Scientist: The site on this target centres on a loop phenylalanine, set among cysteines and small hydrophobic residues. The protein is the putative E3 ubiquitin-protein ligase SINA-like 6 from Andropogoneae, possibly just one domain of it.

The target sequence is: MVHDLTVVDEDVLNCGVCFLPLKPPIFQCAVGYALCSSCSDELKDARKCHLCGVAMPGGYQRCHVLERVVDSIRSPCPHAAYGCDATPVYHAGEEHLRQCPHAPCHCPAGDGCSFVGSVTTLVEHLTAAHSWPCTAEDRPGYTFDVNLRDGFNFLTARRPQQCKYCWQELITNTRV

The starting binder, a nanobody, is: EVQLVESGGGLVQAGGSLRLSCVASGIDVEEEPLAWYRQPPGNERDWVATIRDERIGYADSVKGRFTVSRDNAKNTLYLQMNSLEPEDTATYYCWDADDKIWGQGTLVTVSS

Predicted starting complex, target first:
Amino acid sequence: MVHDLTVVDEDVLNCGVCFLPLKPPIFQCAVGYALCSSCSDELKDARKCHLCGVAMPGGYQRCHVLERVVDSIRSPCPHAAYGCDATPVYHAGEEHLRQCPHAPCHCPAGDGCSFVGSVTTLVEHLTAAHSWPCTAEDRPGYTFDVNLRDGFNFLTARRPQQCKYCWQELITNTRV
Amino acid sequence: EVQLVESGGGLVQAGGSLRLSCVASGIDVEEEPLAWYRQPPGNERDWVATIRDERIGYADSVKGRFTVSRDNAKNTLYLQMNSLEPEDTATYYCWDADDKIWGQGTLVTVSS
């Protein structure tokens, strides 16, 4: 059974041309230097490896072994410190980050507030530090009633898994 | 939207130098994997160099002669080409690997 591994040279998991993470289909030169399908398409009539110069009369060839290797490598989400337990496949990490419910959120208040935290702690922060009223969305796609108050009002998703929220500053003729 | 605009191409004698520029909009050159490609007349596109974060890679045929750099304040990628040879004659393109966007290209002609 394999324990936690450290990849000393991350280039072994990345395309030699564009430096992006390798994902299937993966291609290689006659010596074994790897590139992604996008770069292989741009270089499809190559007779020499662009990385090492070795002759390749048949061009870049598909590397099924490396495809299986990269599909077997998982990395913890960078937001593990904020409670994310996900361990996406290495080349799927960016896609996970775009959808990660544990991504840290910045306080929208601006001006001197430097709070960063989970969605849950952000809601507590806004209420405690800025006295912003908060209304949770009842059901996605359904209407519901909201009691607006002076100042900033914000609405959180029913499942506050992302830094997605709707808020409206209700500016009245009141002072502050 | 992402746009890349190359400039700085021209006619130069063998052994000379030339600096190409690629001005980006819609992205930050500091944050994107950007590359230089070239297409010799009548031939297929060929990879020249890539920069991502602090890593720079060069094709074997240009190592030691070409240098990639960027100016983040001008959002511009540069290709410094030294010791130019007639084989370096090509249209040079800037490429954004993430967005898969090409520039229009700038022609470099190296005469004997």

How do they meet?

Colleague: Every structure and binding effect here is computed, so however plausible, none is a measurement. I number each chain sequentially, without an antibody scheme. The phenylalanine is the target's F19, touched by the binder's CDR2 residues T50, R52 and R55. The binder's P33 and D98 lie against target L20, while its framework W47 meets target V17, L43, H50 and L51.

Scientist: With that design as the baseline, how does G57→P with D98→E compare?

Colleague: It probably underperforms by a wide margin. Binder G57, in CDR2, only grazes target F19, and D98, in CDR3, rests on target L20. The variant has no reliable placement. Proline may strain a backbone that suits glycine, but this step cannot separate the edits.

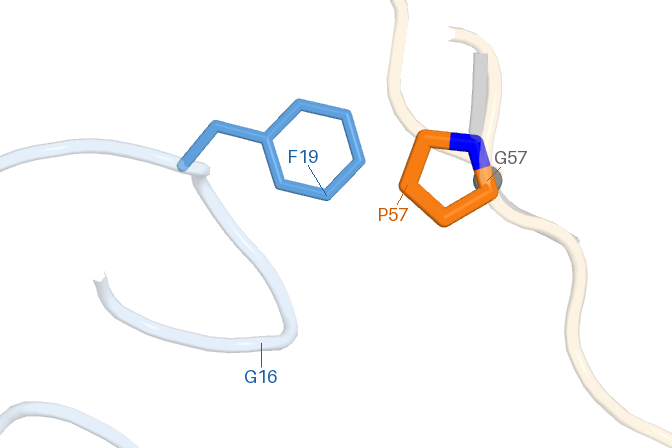
G57→P near target G16 and F19, overlaid on the earlier pose, with the old side chain gray, the new one orange and target residues blue. The close-ups each come from a single predicted structure, whose polar contacts are dashed; the text goes by what most predictions agree on, which may be fewer bonds.

Scientist: Should T50→Y count as a gain in binding?

Colleague: No, a large loss is predicted. Binder T50 hydrogen-bonds to the backbone of target V17 and nestles against V17, C18 and F19. With tyrosine, no convincing complex emerges. I infer that the ring is too large for this spot.

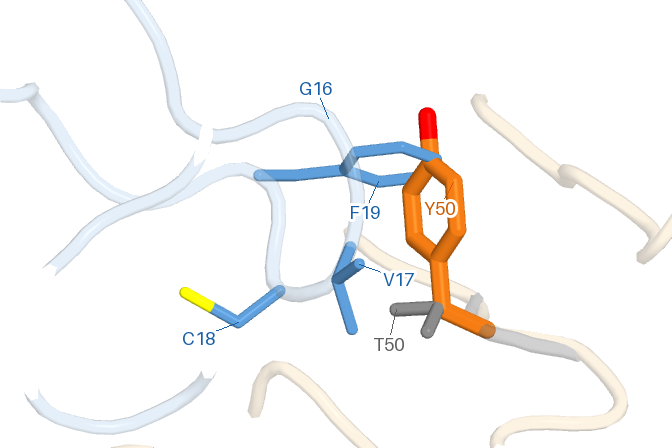
T50→Y overlaid on the earlier pose, beside target G16, V17, C18 and F19.

Scientist: Does T50→H compromise binding?

Colleague: Yes, severely, in the prediction. Again the binder finds no dependable position. Histidine can form hydrogen bonds, but its ring probably cannot reach target V17's backbone from the space threonine fills.

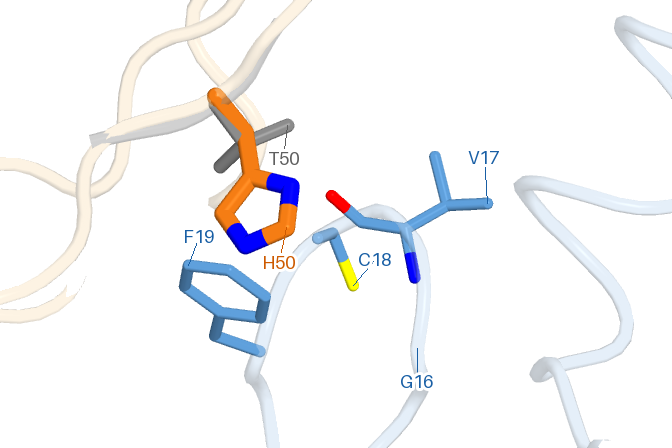
T50→H overlaid on the earlier pose, beside target G16, V17, C18 and F19.

Scientist: Does D98→K strengthen the binder's hold?

Colleague: No, it is expected to get much weaker. The aspartate lies against target L20, whereas the lysine variant has no trustworthy pose. The edit reverses the charge and lengthens the side chain, but the contacts don't explain the loss.

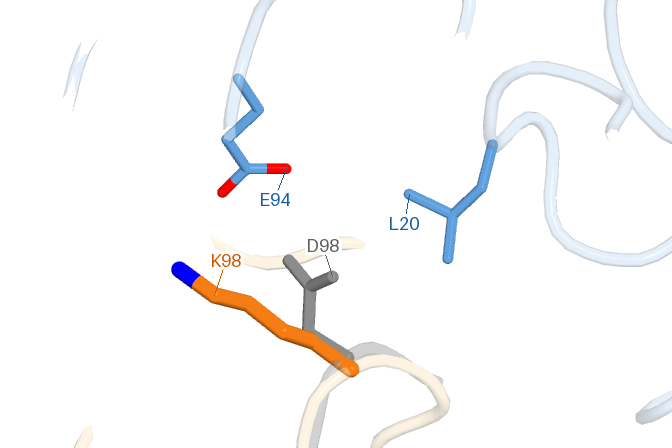
D98→K overlaid on the earlier pose, near target L20 and E94.

Scientist: Does R52→S raise, lower or preserve binding?

Colleague: It is predicted to preserve it. Binder R52 touches target F19 and hydrogen-bonds to its backbone. Serine keeps the touch without the bond, so that bond seems dispensable here. The baseline stays.

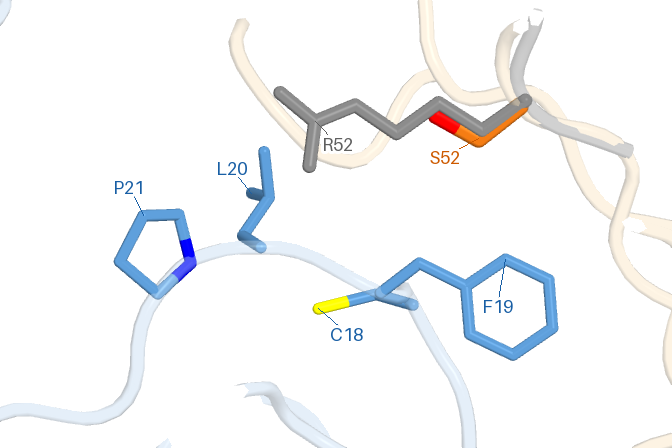
R52→S near target C18, F19, L20 and P21.

Scientist: Evaluate D53→G with A97→P against the baseline.

Colleague: It probably outperforms it, and both edits carry forward. Binder position 53, in CDR2, has no lasting target contact either way. In CDR3, A97 only skims target C18 and L20, while proline sits firmly against both, although binder Y37 loses contact with target L43. Proline's nonpolar ring may fill the space and steady the loop, but the glycine could contribute too.

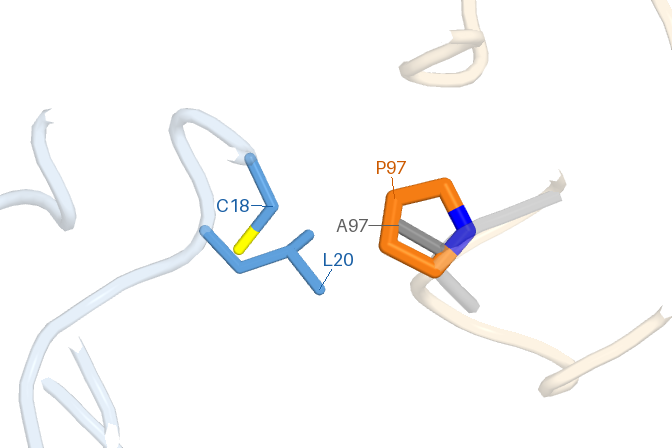
A97→P beside target C18 and L20.

Scientist: Is I51→T with R52→F a gain?

Colleague: No, the computed effect is neutral, so neither is kept. Binder position 51 just brushes target F19 before and after. F52 gives up the backbone hydrogen bond but lies against target F19 and L20. Binder Y37 regains target L43, while binder R55 loses its close packing with target D11. These changes may cancel.

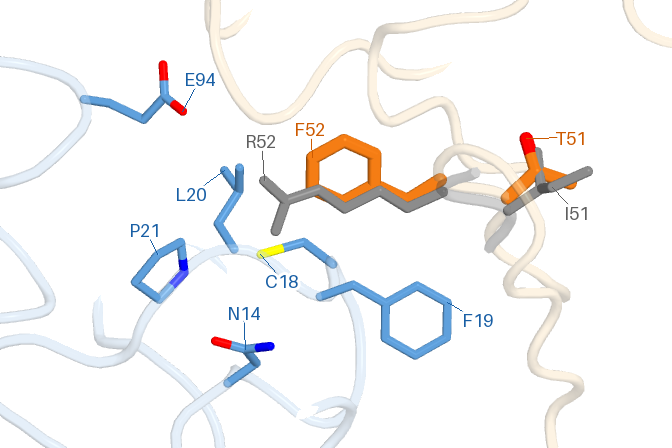
R52→F and I51→T near target N14, C18, F19, L20, P21 and E94.

Scientist: Tell me whether T50→H compromises binding on this baseline.

Colleague: Yes, predicted binding again falls sharply. Threonine's bond to target V17 and its snug fit give way to no credible pose. The edits at 53 and 97 apparently do nothing to accommodate a ring here.

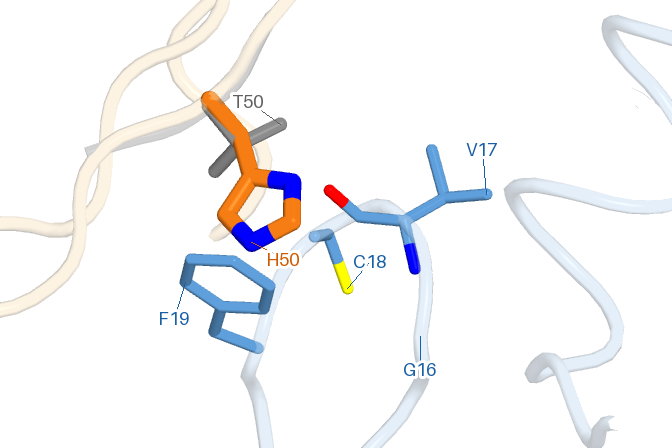
T50→H overlaid on the earlier pose, with target G16, V17, C18 and F19.

Scientist: Does I51→Y with P97→D strengthen the hold?

Colleague: No, the modelled hold is far weaker. Binder I51 hardly reaches target F19, P97 covers target C18 and L20, and the variant cannot be placed reliably. A charge against that nonpolar patch could be costly, though the bulky tyrosine may also be responsible.

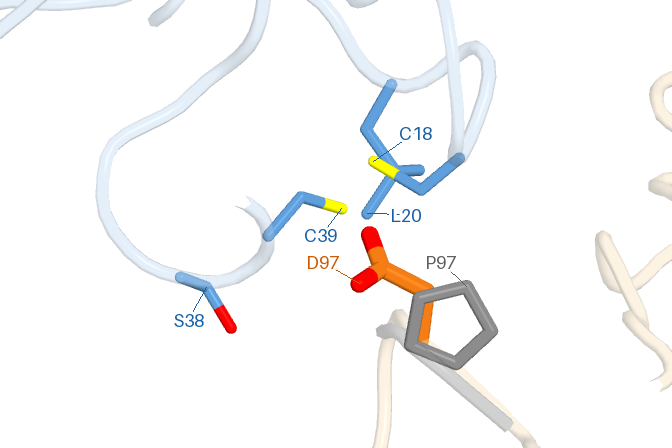
P97→D overlaid on the earlier pose, near target C18, L20, S38 and C39.

Scientist: Does R52→Y raise, lower or preserve binding?

Colleague: It likely preserves it, leaving the baseline unchanged. Tyrosine stays against target F19 without the backbone bond. As in the phenylalanine variant, binder Y37 regains target L43 and binder R55 eases away from target D11. On this baseline, an aromatic ring seems tolerated without adding anything.

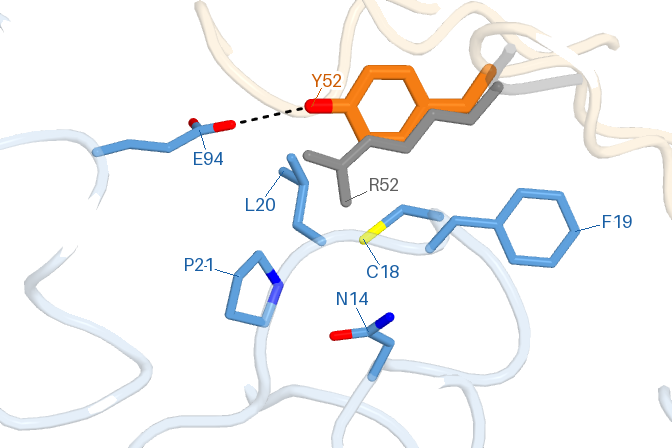
R52→Y near target N14, C18, F19, L20, P21 and E94.

Scientist: How does D98→R compare with the baseline?

Colleague: It probably does better, and becomes the new baseline. By now binder D98 touches target L20 and forms a salt bridge with the target's own R98. Arginine keeps the L20 contact and bridges to target E94 instead, despite the like charge of target R98 nearby. Binder R52 also pairs with E94 in this design. Since lysine fared badly, positive charge alone seems insufficient. Arginine's reach and broad charged tip may matter, or the difference may come from the changed baseline.

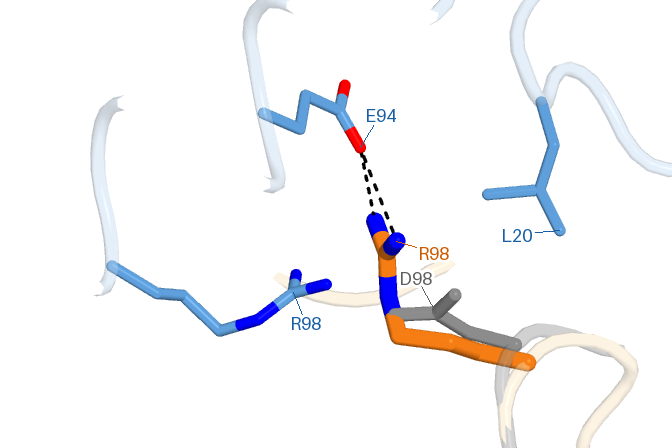
D98→R near target L20, E94 and R98.

Scientist: Would you call P33→G a gain?

Colleague: No, it is predicted to lose binding. Binder P33, in CDR1, leans on target L20, while glycine makes no stable contact. Binder R52 shifts toward target L20 and the C18 backbone, dropping its hydrogen bond to F19 and salt bridge to E94. Proline probably both covers L20 and helps position that arginine.

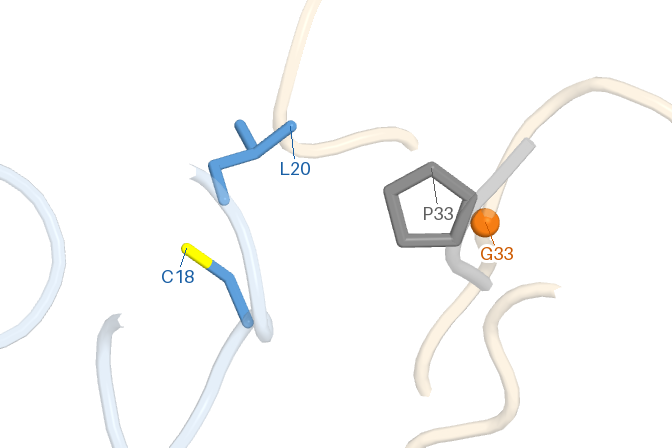
P33→G near target C18 and L20.

Scientist: Does T50→V with R55→E compromise binding?

Colleague: Yes, heavily, by prediction. Valine still fits against target V17, C18 and F19, but lacks the hydroxyl for the backbone bond. Binder position 55 still touches F19, but its salt bridge with target D11 becomes a meeting of negative charges. Either change could hurt, and their shares are unknown.

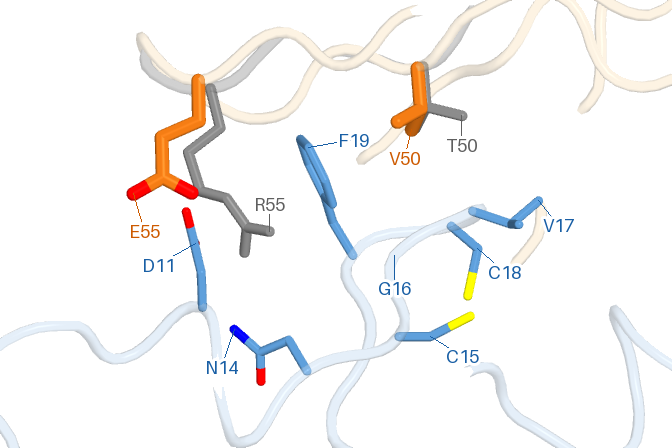
T50→V and R55→E near target D11, N14, C15, G16, V17, C18 and F19.

Scientist: Does R52→E with G57→I strengthen the hold?

Colleague: No, it is computed to be much weaker. E52 touches target F19 but loses the backbone bond and the bridge to target E94. I57 grazes target L51, where glycine grazed F19. The whole binder shifts: its P33 moves from target L20 to F19, and its D46 loses a hydrogen bond to target H50. Repulsion from E94 or extra bulk at 57 could be the cause.

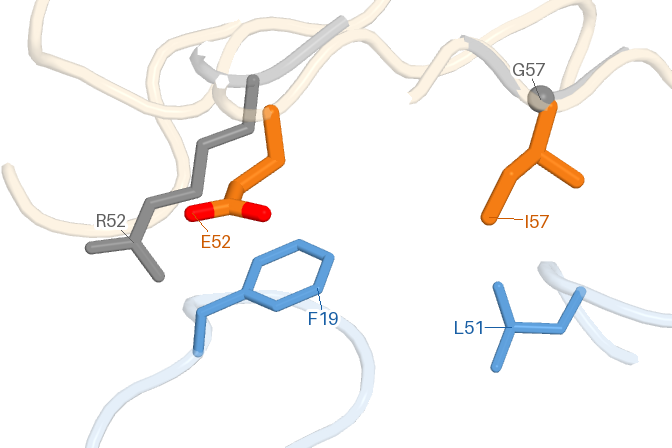
R52→E and G57→I near target F19 and L51, with the old binder overlaid on the new pose.

Scientist: Does T50→R with A59→L raise, lower or preserve binding?

Colleague: It lowers predicted binding greatly. Binder T50 is bonded to target V17, A59 lightly touches target H50, and the variant has no settled pose. Crowding at 50 would agree with the tyrosine and histidine results, but leucine's part is not isolated.

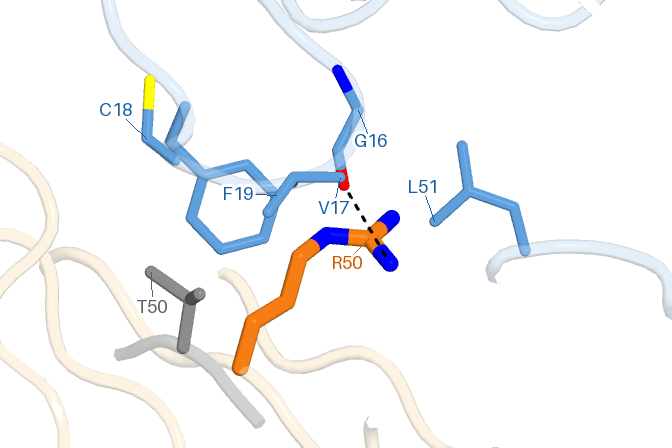
T50→R near target G16, V17, C18, F19 and L51.

Scientist: Evaluate R52→M against the baseline.

Colleague: It probably falls far short. Methionine keeps contact with target F19 but loses the backbone bond and the E94 bridge. The binder shifts again, with its P33 leaving target L20 and its D46 releasing target H50. Serine and aromatics were tolerated before R52 paired with E94, so the arginine may matter more on this baseline, though methionine itself could simply fit poorly.

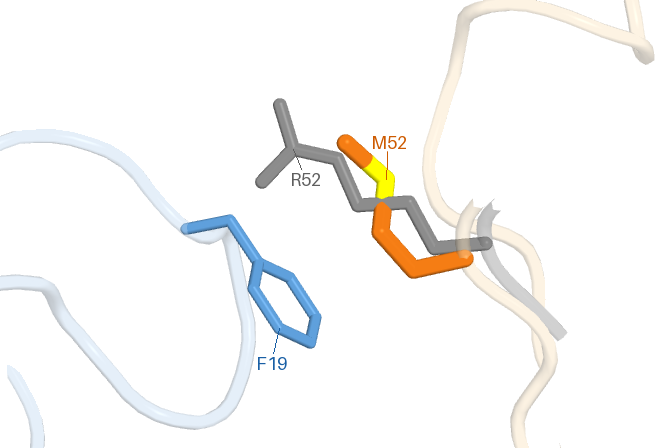
R52→M near target F19, with the old binder overlaid on the new pose.

Scientist: Is R55→V a gain in binding?

Colleague: No, a loss is expected. Valine still touches target F19 but gives up both the packing and the salt bridge with target D11. That suggests the charge pairing is useful, consistent with the larger loss in the step that included glutamate here.

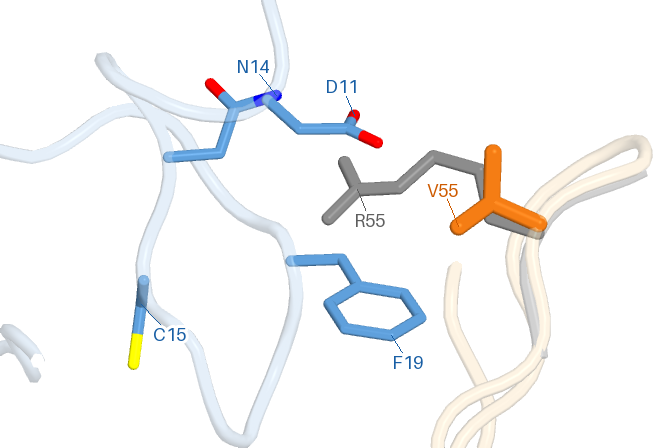
R55→V near target D11, N14, C15 and F19.

Scientist: Which design comes out best overall?

Colleague: The one carrying D53→G, A97→P and D98→R. It is predicted to bind far better than the start, with a confidently modelled interface.

Its sequence is: EVQLVESGGGLVQAGGSLRLSCVASGIDVEEEPLAWYRQPPGNERDWVATIRGERIGYADSVKGRFTVSRDNAKNTLYLQMNSLEPEDTATYYCWDPRDKIWGQGTLVTVSS

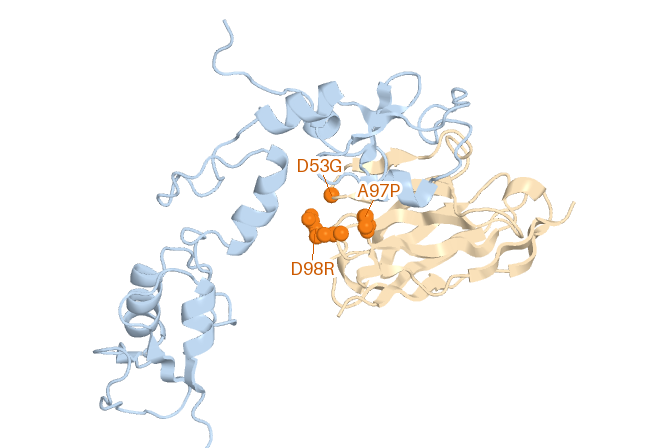
The final complex, with the target pale blue, the binder pale orange and side chains that differ from the start as orange spheres.

Scientist: So what does this target want from a binder?

Colleague: The predictions favor a close fit along target V17 to L20, with charge pairs at the edges. Binder T50 supplies a small side chain that bonds to V17's backbone. Binder P33 covers L20 and P97 meets C18, although P97's benefit is only seen together with G53. Arginines suit binder position 55, facing target D11, and positions 52 and 98, facing target E94. Framework W47, D46 and D60 contact the region around target H50, but no step tests them.

The predictions argue against bulky residues at binder position 50, glycine at 33, and removing the arginine at 55, or at 52 once it pairs with E94. Lysine should not be assumed to stand in for arginine at 98. Acidic residues at 52, 55 or 97 and larger ones at 57 also look risky, though that evidence comes only from paired edits.